Designing a minibinder for von Willebrand factor

A tryptophan on a short helix marks this site on the VWFD domain of bovine von Willebrand factor, beside a stretch of sheet and several loops.

Target sequence: ARCSLFGADFINTFDESMYSFSGDCSYLLAGDCKTHSFSIVGDFQGGRRMGLSVYLGEFFDIHVFVNGTVLQGGQHVSMPYATRGLYLETEVGHHKLSSESYGFVARIDGSGNFQILLSDRHFNKTCGLCGDFNIFAEDDFRTQEGTLTSDPYDFANSWALSSEEQRCP

Starting binder: MSLKERLRRLYLRIRIRSALSKGGDMREEIAKLNYSPEDKLEAAESLRKKFKEGSNRYRRLSKQIAVQRELIAQ

Backbone model:
């Protein structure tokens, strides 16, 4: 299944629900919301998609920015890069993060186009801006609290990585 | 607070929400989670704000908030 973030602010979910959203925080795009084994996060600034980050468990993070910079645990890394079942490589026109063991592929290019592919084993186990991956487009707008909304901004902002002290980091 | 910690707290809210949806006594399900009582309190308070006072979900979350406050007081 594929989720795409493209154009000025378009998002097409795993369940083929399409909506517009522009924000300035970091947002959970897709993750294993049953066991929390992986999280794919979209990093926005000023309404622009600026980077794509992968978290594996509590202690591992890797960040790929639209300018091509790659940071693992805050340190610059060279491509190709492999660790913990995750493989990063440069393809023509984009960077690709892939993991057979975690069951995902994520792509990011310099224009802020993101593409996320999930293995079918994640069916009905994901959450975030890419929807809940259950084949039903009409229930993709489920907020972090579990309620359905008709407003894509209410939906999308519920998945922001925010705190009461500071909404965006 | 770092993005990693914000993500960790997001998943805590999802786990509490899941326990809430199952019915029954959610105390044991929440106690098993490897989070501090302070984190559990904050997550339950955040979730409770989204439910109507007097609703079953509001009451069940209020009980968990009381449990966590008691644990913190020790």
């Amino acid at each position: 299944a594929r989720c795409s973030l493209f154009g000025a602010d378009f998002i097409n979910t795993f369940d083929e629900s399409m909506y517009s959203f522009s924000g300035d925080c970091s947002y959970l795009l897709a993750g294993d919301c049953k066991t929390h084994s992986f999280s794919i996060v979209g990093d926005f600034q000023g309404g622009r998609r600026m980077g794509l980050s992968v978290y594996l468990g509590e202690f591992f993070d890797i960040h790929v920015f639209v300018n091509g910079t790659v940071l693992q645990g805050g340190q610059h890394v060279s491509m190709p890069y492999a660790t913990r079942g995750l493989y990063l490589e440069t393809e023509v026109g984009h960077h690709k993060l892939s993991s057979e063991s975690y069951g995902f592929v994520a792509r990011i290019d310099g224009s802020g186009n993101f593409q996320i592919l999930l293995s079918d084993r994640h069916f009905n186990k994901t959450c975030g801006l890419c929807g809940d991956f259950n084949i039903f487009a009409e229930d993709d707008f489920r907020t972090q609290e579990g309620t359905l909304t008709s407003d894509p901004y209410d939906f999308a902002n519920s998945w922001a990585l925010s705190s009461e002290e500071q909404r965006c980091p | 607070m770092s993005l990693k910690e914000r993500l960790r707290r997001l998943y805590l809210r999802i786990r509490i929400r899941s326990a809430l949806s199952k019915g029954g006594d959610m105390r044991e399900e929440i106690a098993k989670l490897n989070y501090s009582p302070e984190d559990k309190l904050e997550a339950a308070e955040s979730l409770r704000k989204k439910f109507k006072e007097g609703s079953n979900r509001y009451r069940r979350l209020s009980k968990q908030i009381a449990v966590q406050r008691e644990l913190i007081a020790q």

All structures and binding outcomes here come from calculation, not measurement. Substitutions are always in the binder, and the residues they touch are the target's. The binder's first helix makes most contacts, lying across that tryptophan, the target's Trp159. The starting design is our first lead.

What happens with arginine in place of Tyr11, leucine for Lys49 and Phe51, and glutamate for Lys50? Tyr11 touches Cys33, His36 and Ser39, Lys49 pairs with Glu164, and the others lie by Glu145. Computed binding goes down sharply. No reliable pose emerges, so we cannot apportion blame.

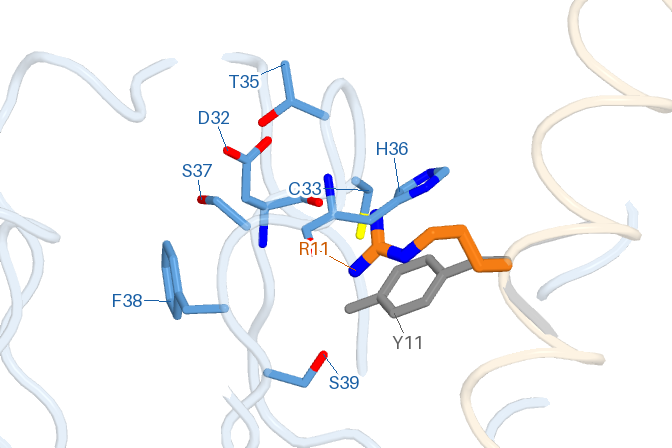
Arginine at 11, overlaid on the earlier pose near target His36 and Ser39, with the old side chain gray, the new orange and the target blue. The close-ups each come from a single predicted structure, whose polar contacts are dashed; the text follows the consensus of the predictions, so the two can differ.

What about aspartate in place of Arg15, which rests against His36? Predicted binding is improved, and this becomes the current lead. Aspartate hydrogen-bonds to His36, and Tyr11 gains a bond to the Phe38 backbone. A short hydrogen-bond acceptor probably suits the histidine better than a long cation.

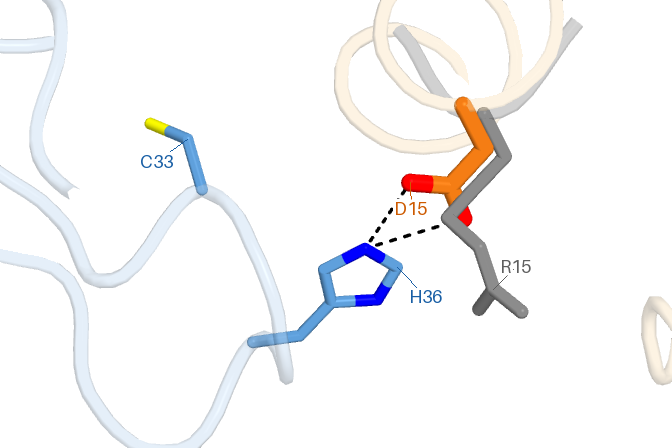
Aspartate at 15 with target Cys33 and His36.

Suppose we put arginine in place of Lys4, glutamate for Leu7, glutamine for Ile14 and serine for Lys49? Lys4 pairs with Asp61, Leu7 contacts Ser39, Tyr55 and Leu161, Ile14 meets Gln144 and Trp159, and Lys49 grazes Glu164. The predicted loss is large, with no dependable pose. Polar groups on the helix's greasy face may be responsible.

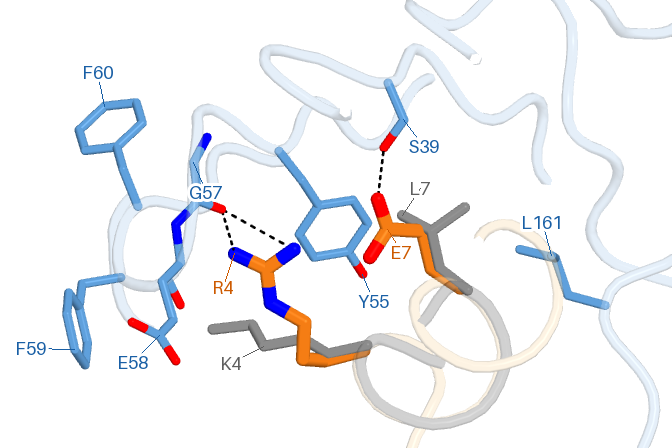
Arginine at 4 and glutamate at 7 near target Tyr55, Glu58 and Leu161.

How does serine fare in place of both Leu3 and Arg13? The leucine sits against Ser26, Leu161 and Pro169, and the arginine hydrogen-bonds to Gln144. The calculation disfavors the pair. Ser13 keeps that bond, but Ser3 touches only Tyr55, perhaps being too short to fill the space.

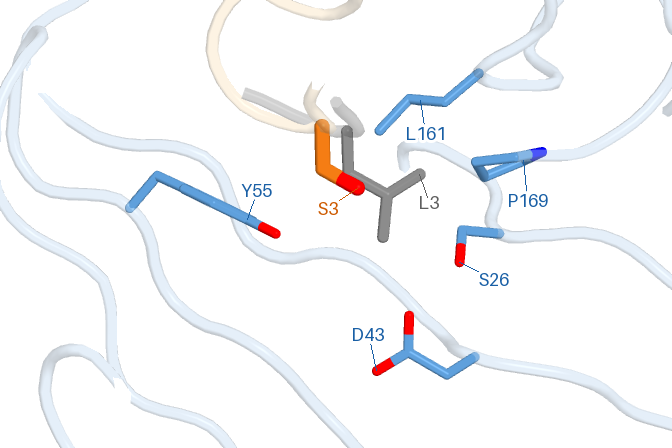
Serine at 3 near target Ser26, Tyr55 and Leu161.

What follows from valine in place of Arg17 and isoleucine for Tyr35? Arg17 bonds to the backbone of Thr143 and Gln144, while Tyr35 brushes His36. Predicted binding is essentially unchanged, so the lead stands. Val17 merely leans on Glu145 and Ile35 makes no lasting contact, suggesting that those bonds are dispensable.

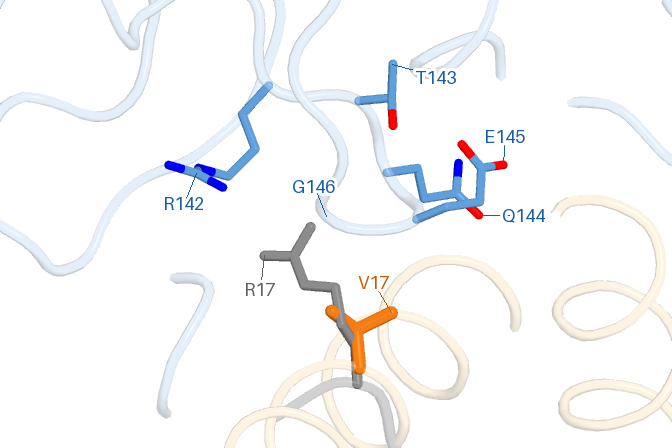
Valine at 17 beside target Thr143, Gln144 and Glu145.

And asparagine in place of Lys50, which lies against Glu145? Computed binding holds about level, and we keep the lead. Asparagine makes the same contact, so positive charge seems unnecessary here.

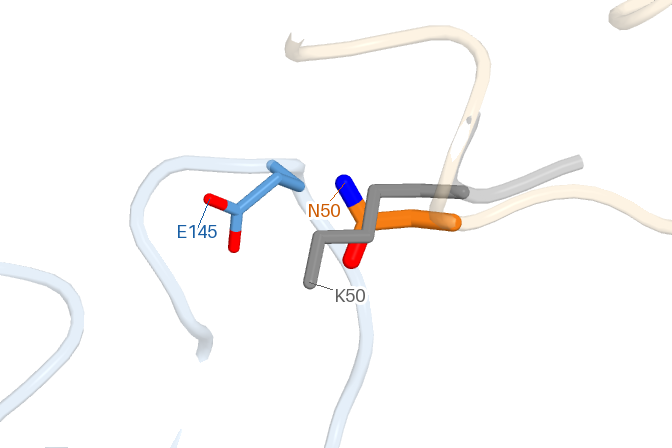
Asparagine at 50 with target Glu145.

Now, what of glycine in place of Tyr11 and valine for Leu47? The tyrosine bonds to Phe38 and Ser39, and the leucine touches Glu145. This candidate is predicted to destabilize the complex. Gly11 offers only a backbone bond to His36, and Val47 loses contact. Lost packing and glycine's poor helix propensity could both contribute.

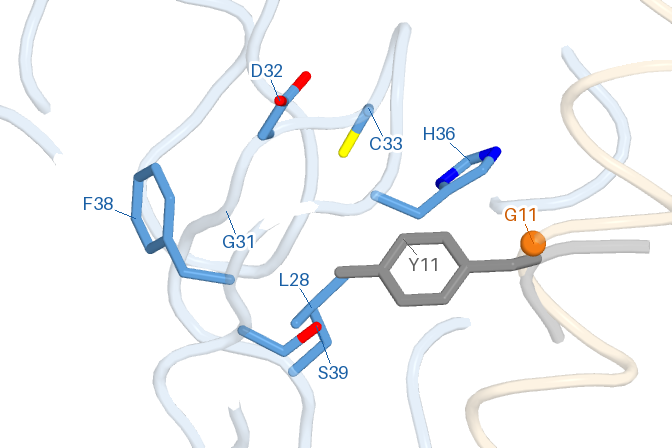
Glycine at 11 near target His36, Phe38 and Ser39.

What if we combine valine in place of Arg6, arginine for Tyr11, aspartate for Arg17 and tyrosine for Lys50? Arg6 bonds to the backbone of Leu161, Gln166 and Arg167, Tyr11 lies by His36, and the others adjoin Glu145. Predicted binding is greatly reduced, and no convincing pose forms. Valine cannot supply Arg6's bonds, and Asp17 may repel Glu145, though neither substitution is isolated.

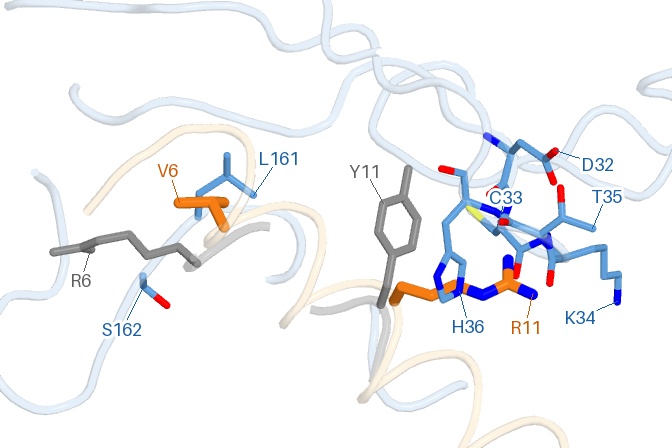
Arginine at 11 and valine at 6, overlaid on the earlier pose near target His36 and Leu161.

Where does phenylalanine in place of Leu10, with glutamate for Lys50, take us? Leu10 contacts Gln144 and Trp159, and Lys50 contacts Glu145. Computed binding goes down steeply. Phe10 additionally reaches Leu28 and Leu161, but Glu50 brings like charge near Glu145, and Arg6 loses backbone bonds. Repulsion or crowding by the rigid ring could explain it.

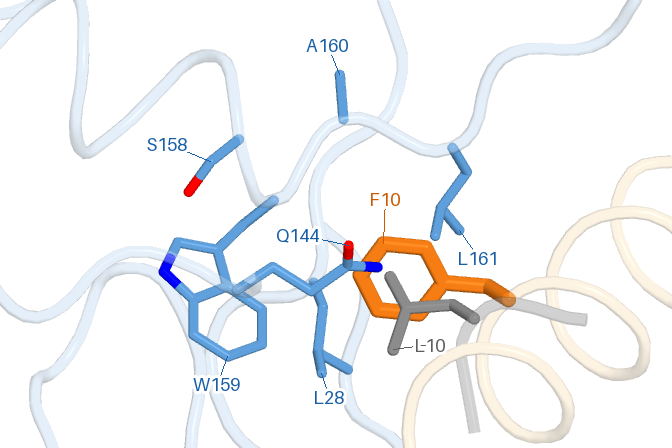
Phenylalanine at 10 among target Leu28, Trp159 and Leu161.

How about phenylalanine in place of Leu3, next to Ser26, Leu161 and Pro169? The result is a predicted loss. The ring keeps those neighbors and adds Tyr55, yet Arg6 loses its backbone bonds to Gln166 and Arg167. The extra bulk may shift the helix.

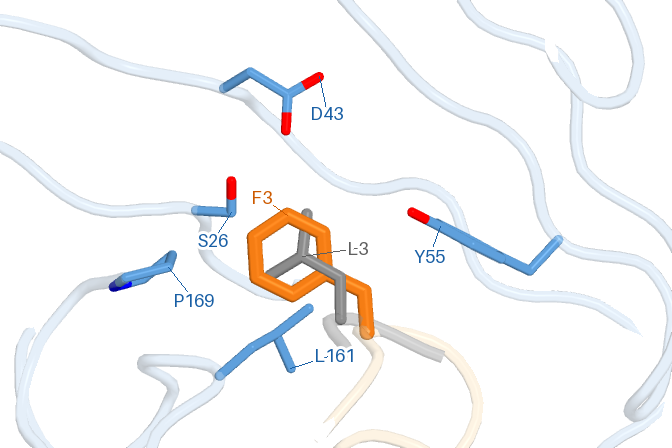
Phenylalanine at 3 with target Ser26, Tyr55, Leu161 and Pro169.

What comes of lysine in place of Tyr11 and valine for Asp15? Tyr11 bonds to Phe38 and Ser39, and Asp15 to His36. Predicted binding is reduced. Both newcomers simply rest on His36, and the missing hydrogen bonds are a plausible cause.

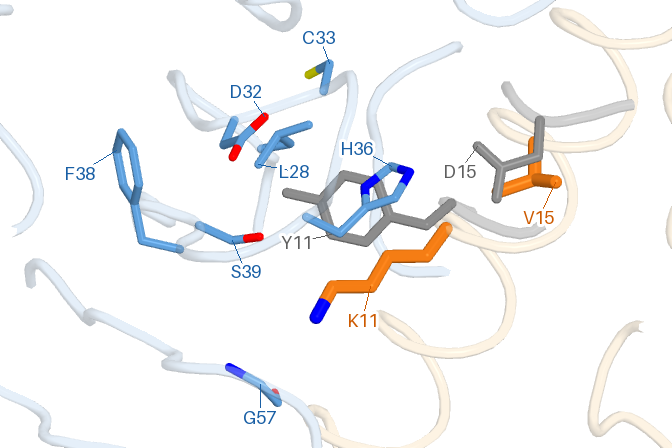
Lysine at 11 and valine at 15 near target His36 and Ser39.

And asparagine in place of Arg6, with phenylalanine for Leu47? Arg6 spans the loop from Leu161 to Pro169, while Leu47 meets Glu145. The calculation disfavors this candidate. Phe47 retains its contact, but Asn6 reaches only Leu161 and the Ser162 backbone, apparently too short to span the loop.

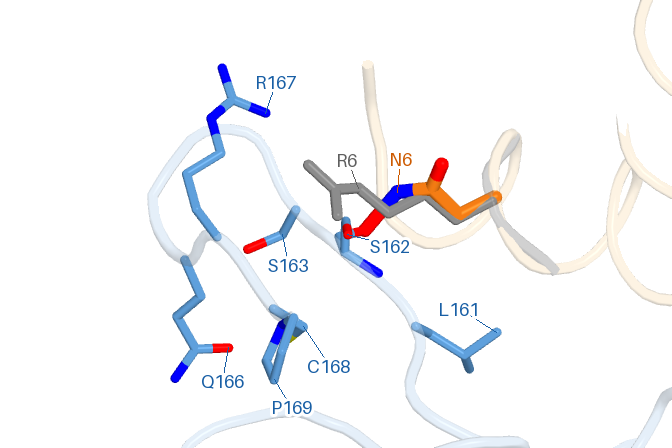
Asparagine at 6 beside target Leu161, Ser162 and Gln166.

What do we get from glutamine in place of Leu3 and glutamate for Ser21? Leu3 still occupies its spot by Ser26 and Leu161, and Ser21 has no regular partner. Computed binding goes up, giving a new lead with both substitutions. Gln3 hydrogen-bonds to Ser26, Asp43, Ser53 and Tyr55, although Lys4 loses its salt bridge. Glu21 only skims Gly146, so the likelier cause is an amide satisfying polar groups that leucine, serine and phenylalanine leave unpaired.

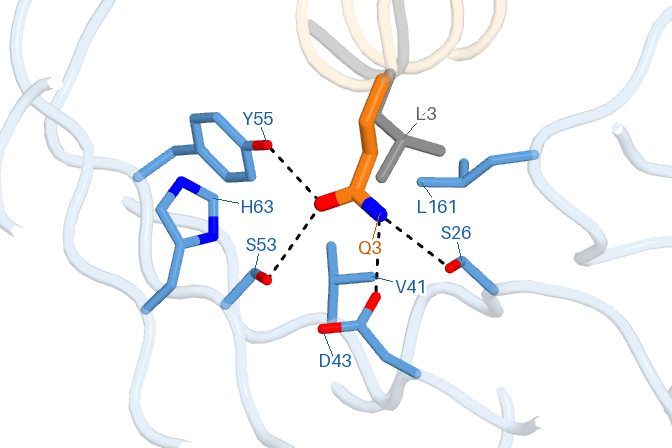
Glutamine at 3 among target Ser26, Asp43, Ser53 and Tyr55.

What about methionine in place of Ile14, which lies on Gln144 and Trp159? Computed binding goes down. Methionine keeps both and adds Cys127, so the contacts do not explain it. Its greater flexibility may carry a cost.

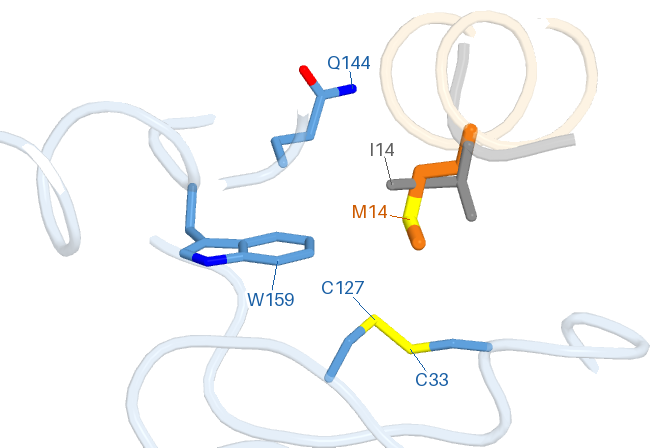
Methionine at 14 with target Cys127, Gln144 and Trp159.

Suppose we try isoleucine in place of Tyr11 and asparagine for Ser18? Tyr11 has its bonds to Phe38 and Ser39, while Ser18 lacks a steady contact. This is a predicted gain, and both substitutions enter the lead. Ile11 touches only His36, but Asn18 bonds to the Cys33 backbone, Leu10 reaches Leu28 and Ile14 reaches Cys33. Closer seating of the helix may outweigh the tyrosine's bonds.

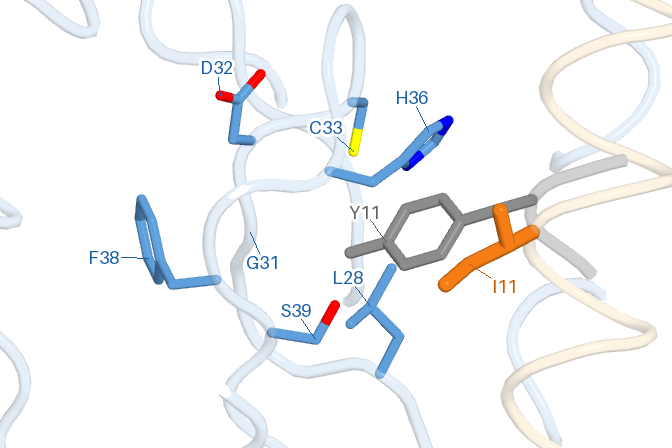
Isoleucine at 11 near target Cys33 and His36.

How do isoleucine in place of Leu7, lysine for Arg13, methionine for Asn18 and asparagine for Lys49 fare together? Leu7 meets Ser39, Tyr55 and Leu161, Arg13 bonds to Gln144, Asn18 bonds to Cys33, and Lys49 brushes Glu164. The calculation strongly disfavors them. Lys13 keeps its bond and Asn49 loses contact. Met18 forfeits the Cys33 bond, Ile7 trades Ser39 for Val41, and Gln3 loses Ser53, any of which might matter.

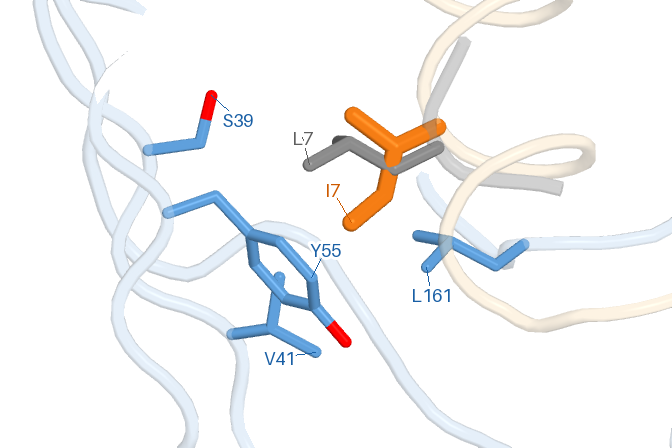
Isoleucine at 7 among target Ser39, Val41, Tyr55 and Leu161.

What happens with methionine in place of Leu10, arginine for Ile11, lysine for Arg17 and isoleucine for Phe51? Leu10 touches Leu28 and Gln144, Ile11 touches His36, Arg17 bonds to Gln144, and Phe51 rests on Glu145. The set is predicted to stabilize the complex and becomes the current lead. Met10 adds Trp159 and Leu161, and Arg11 bonds to Ser39 and the Gly57 backbone. Lys17 lies along Glu145 and Gly146, while Ile51 loses contact. Flexible packing and new bonds may share the credit. Arg11 also appeared in candidates with large predicted losses, so its effect seems to depend on its company.

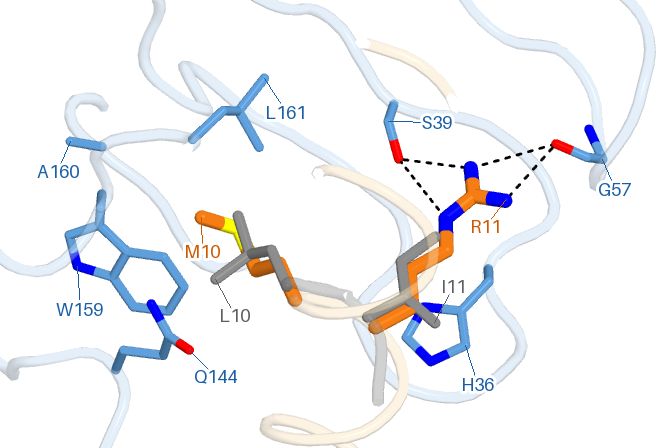
Methionine at 10 and arginine at 11 near target Ser39, Gly57 and Trp159.

What about restoring arginine in place of Lys17, beside Glu145 and Gly146? Predicted binding is about the same, and lysine stays. Arginine regains the Gln144 backbone bond, which again seems to count for little.

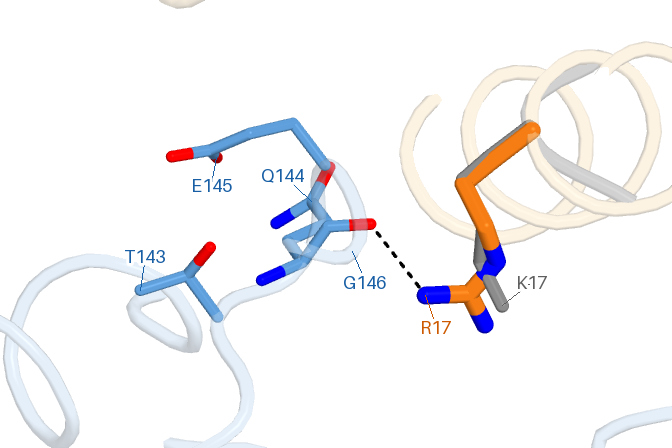
Arginine at 17 beside target Gln144, Glu145 and Gly146.

The best design overall carries Gln3, Met10, Arg11, Asp15, Lys17, Asn18, Glu21 and Ile51. Its predicted binding is greatly improved over the start, with a confidently modelled interface.

Final binder: MSQKERLRRMRLRIDIKNALEKGGDMREEIAKLNYSPEDKLEAAESLRKKIKEGSNRYRRLSKQIAVQRELIAQ

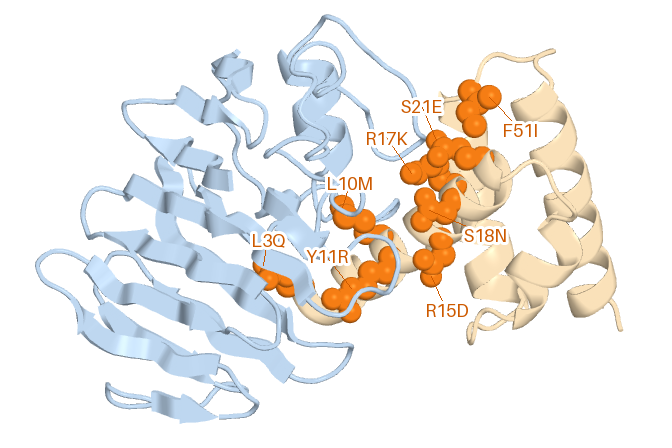
The final complex, target pale blue and binder pale orange, with changed side chains as orange spheres.

So what does this target want? The predictions favor a helix with leucine at 7, methionine at 10 and isoleucine at 14, covering the target's Tyr55, Leu161 and Trp159. Around that core they favor polar partners: glutamine at 3 for the pocket at Ser26 and Asp43, lysine at 4 near Asp61, arginine at 6 for the loop backbone, aspartate at 15 for His36 and asparagine at 18 for Cys33. Arginine at 11 fits in this setting, and positions 17 and 50 tolerate some neutral side chains.

The predictions disfavor phenylalanine at 3 and methionine at 14, despite their added contacts. Less certainly, since these come only in combinations, they argue against shortening residue 6, making the core polar or placing acids beside the target's Glu145.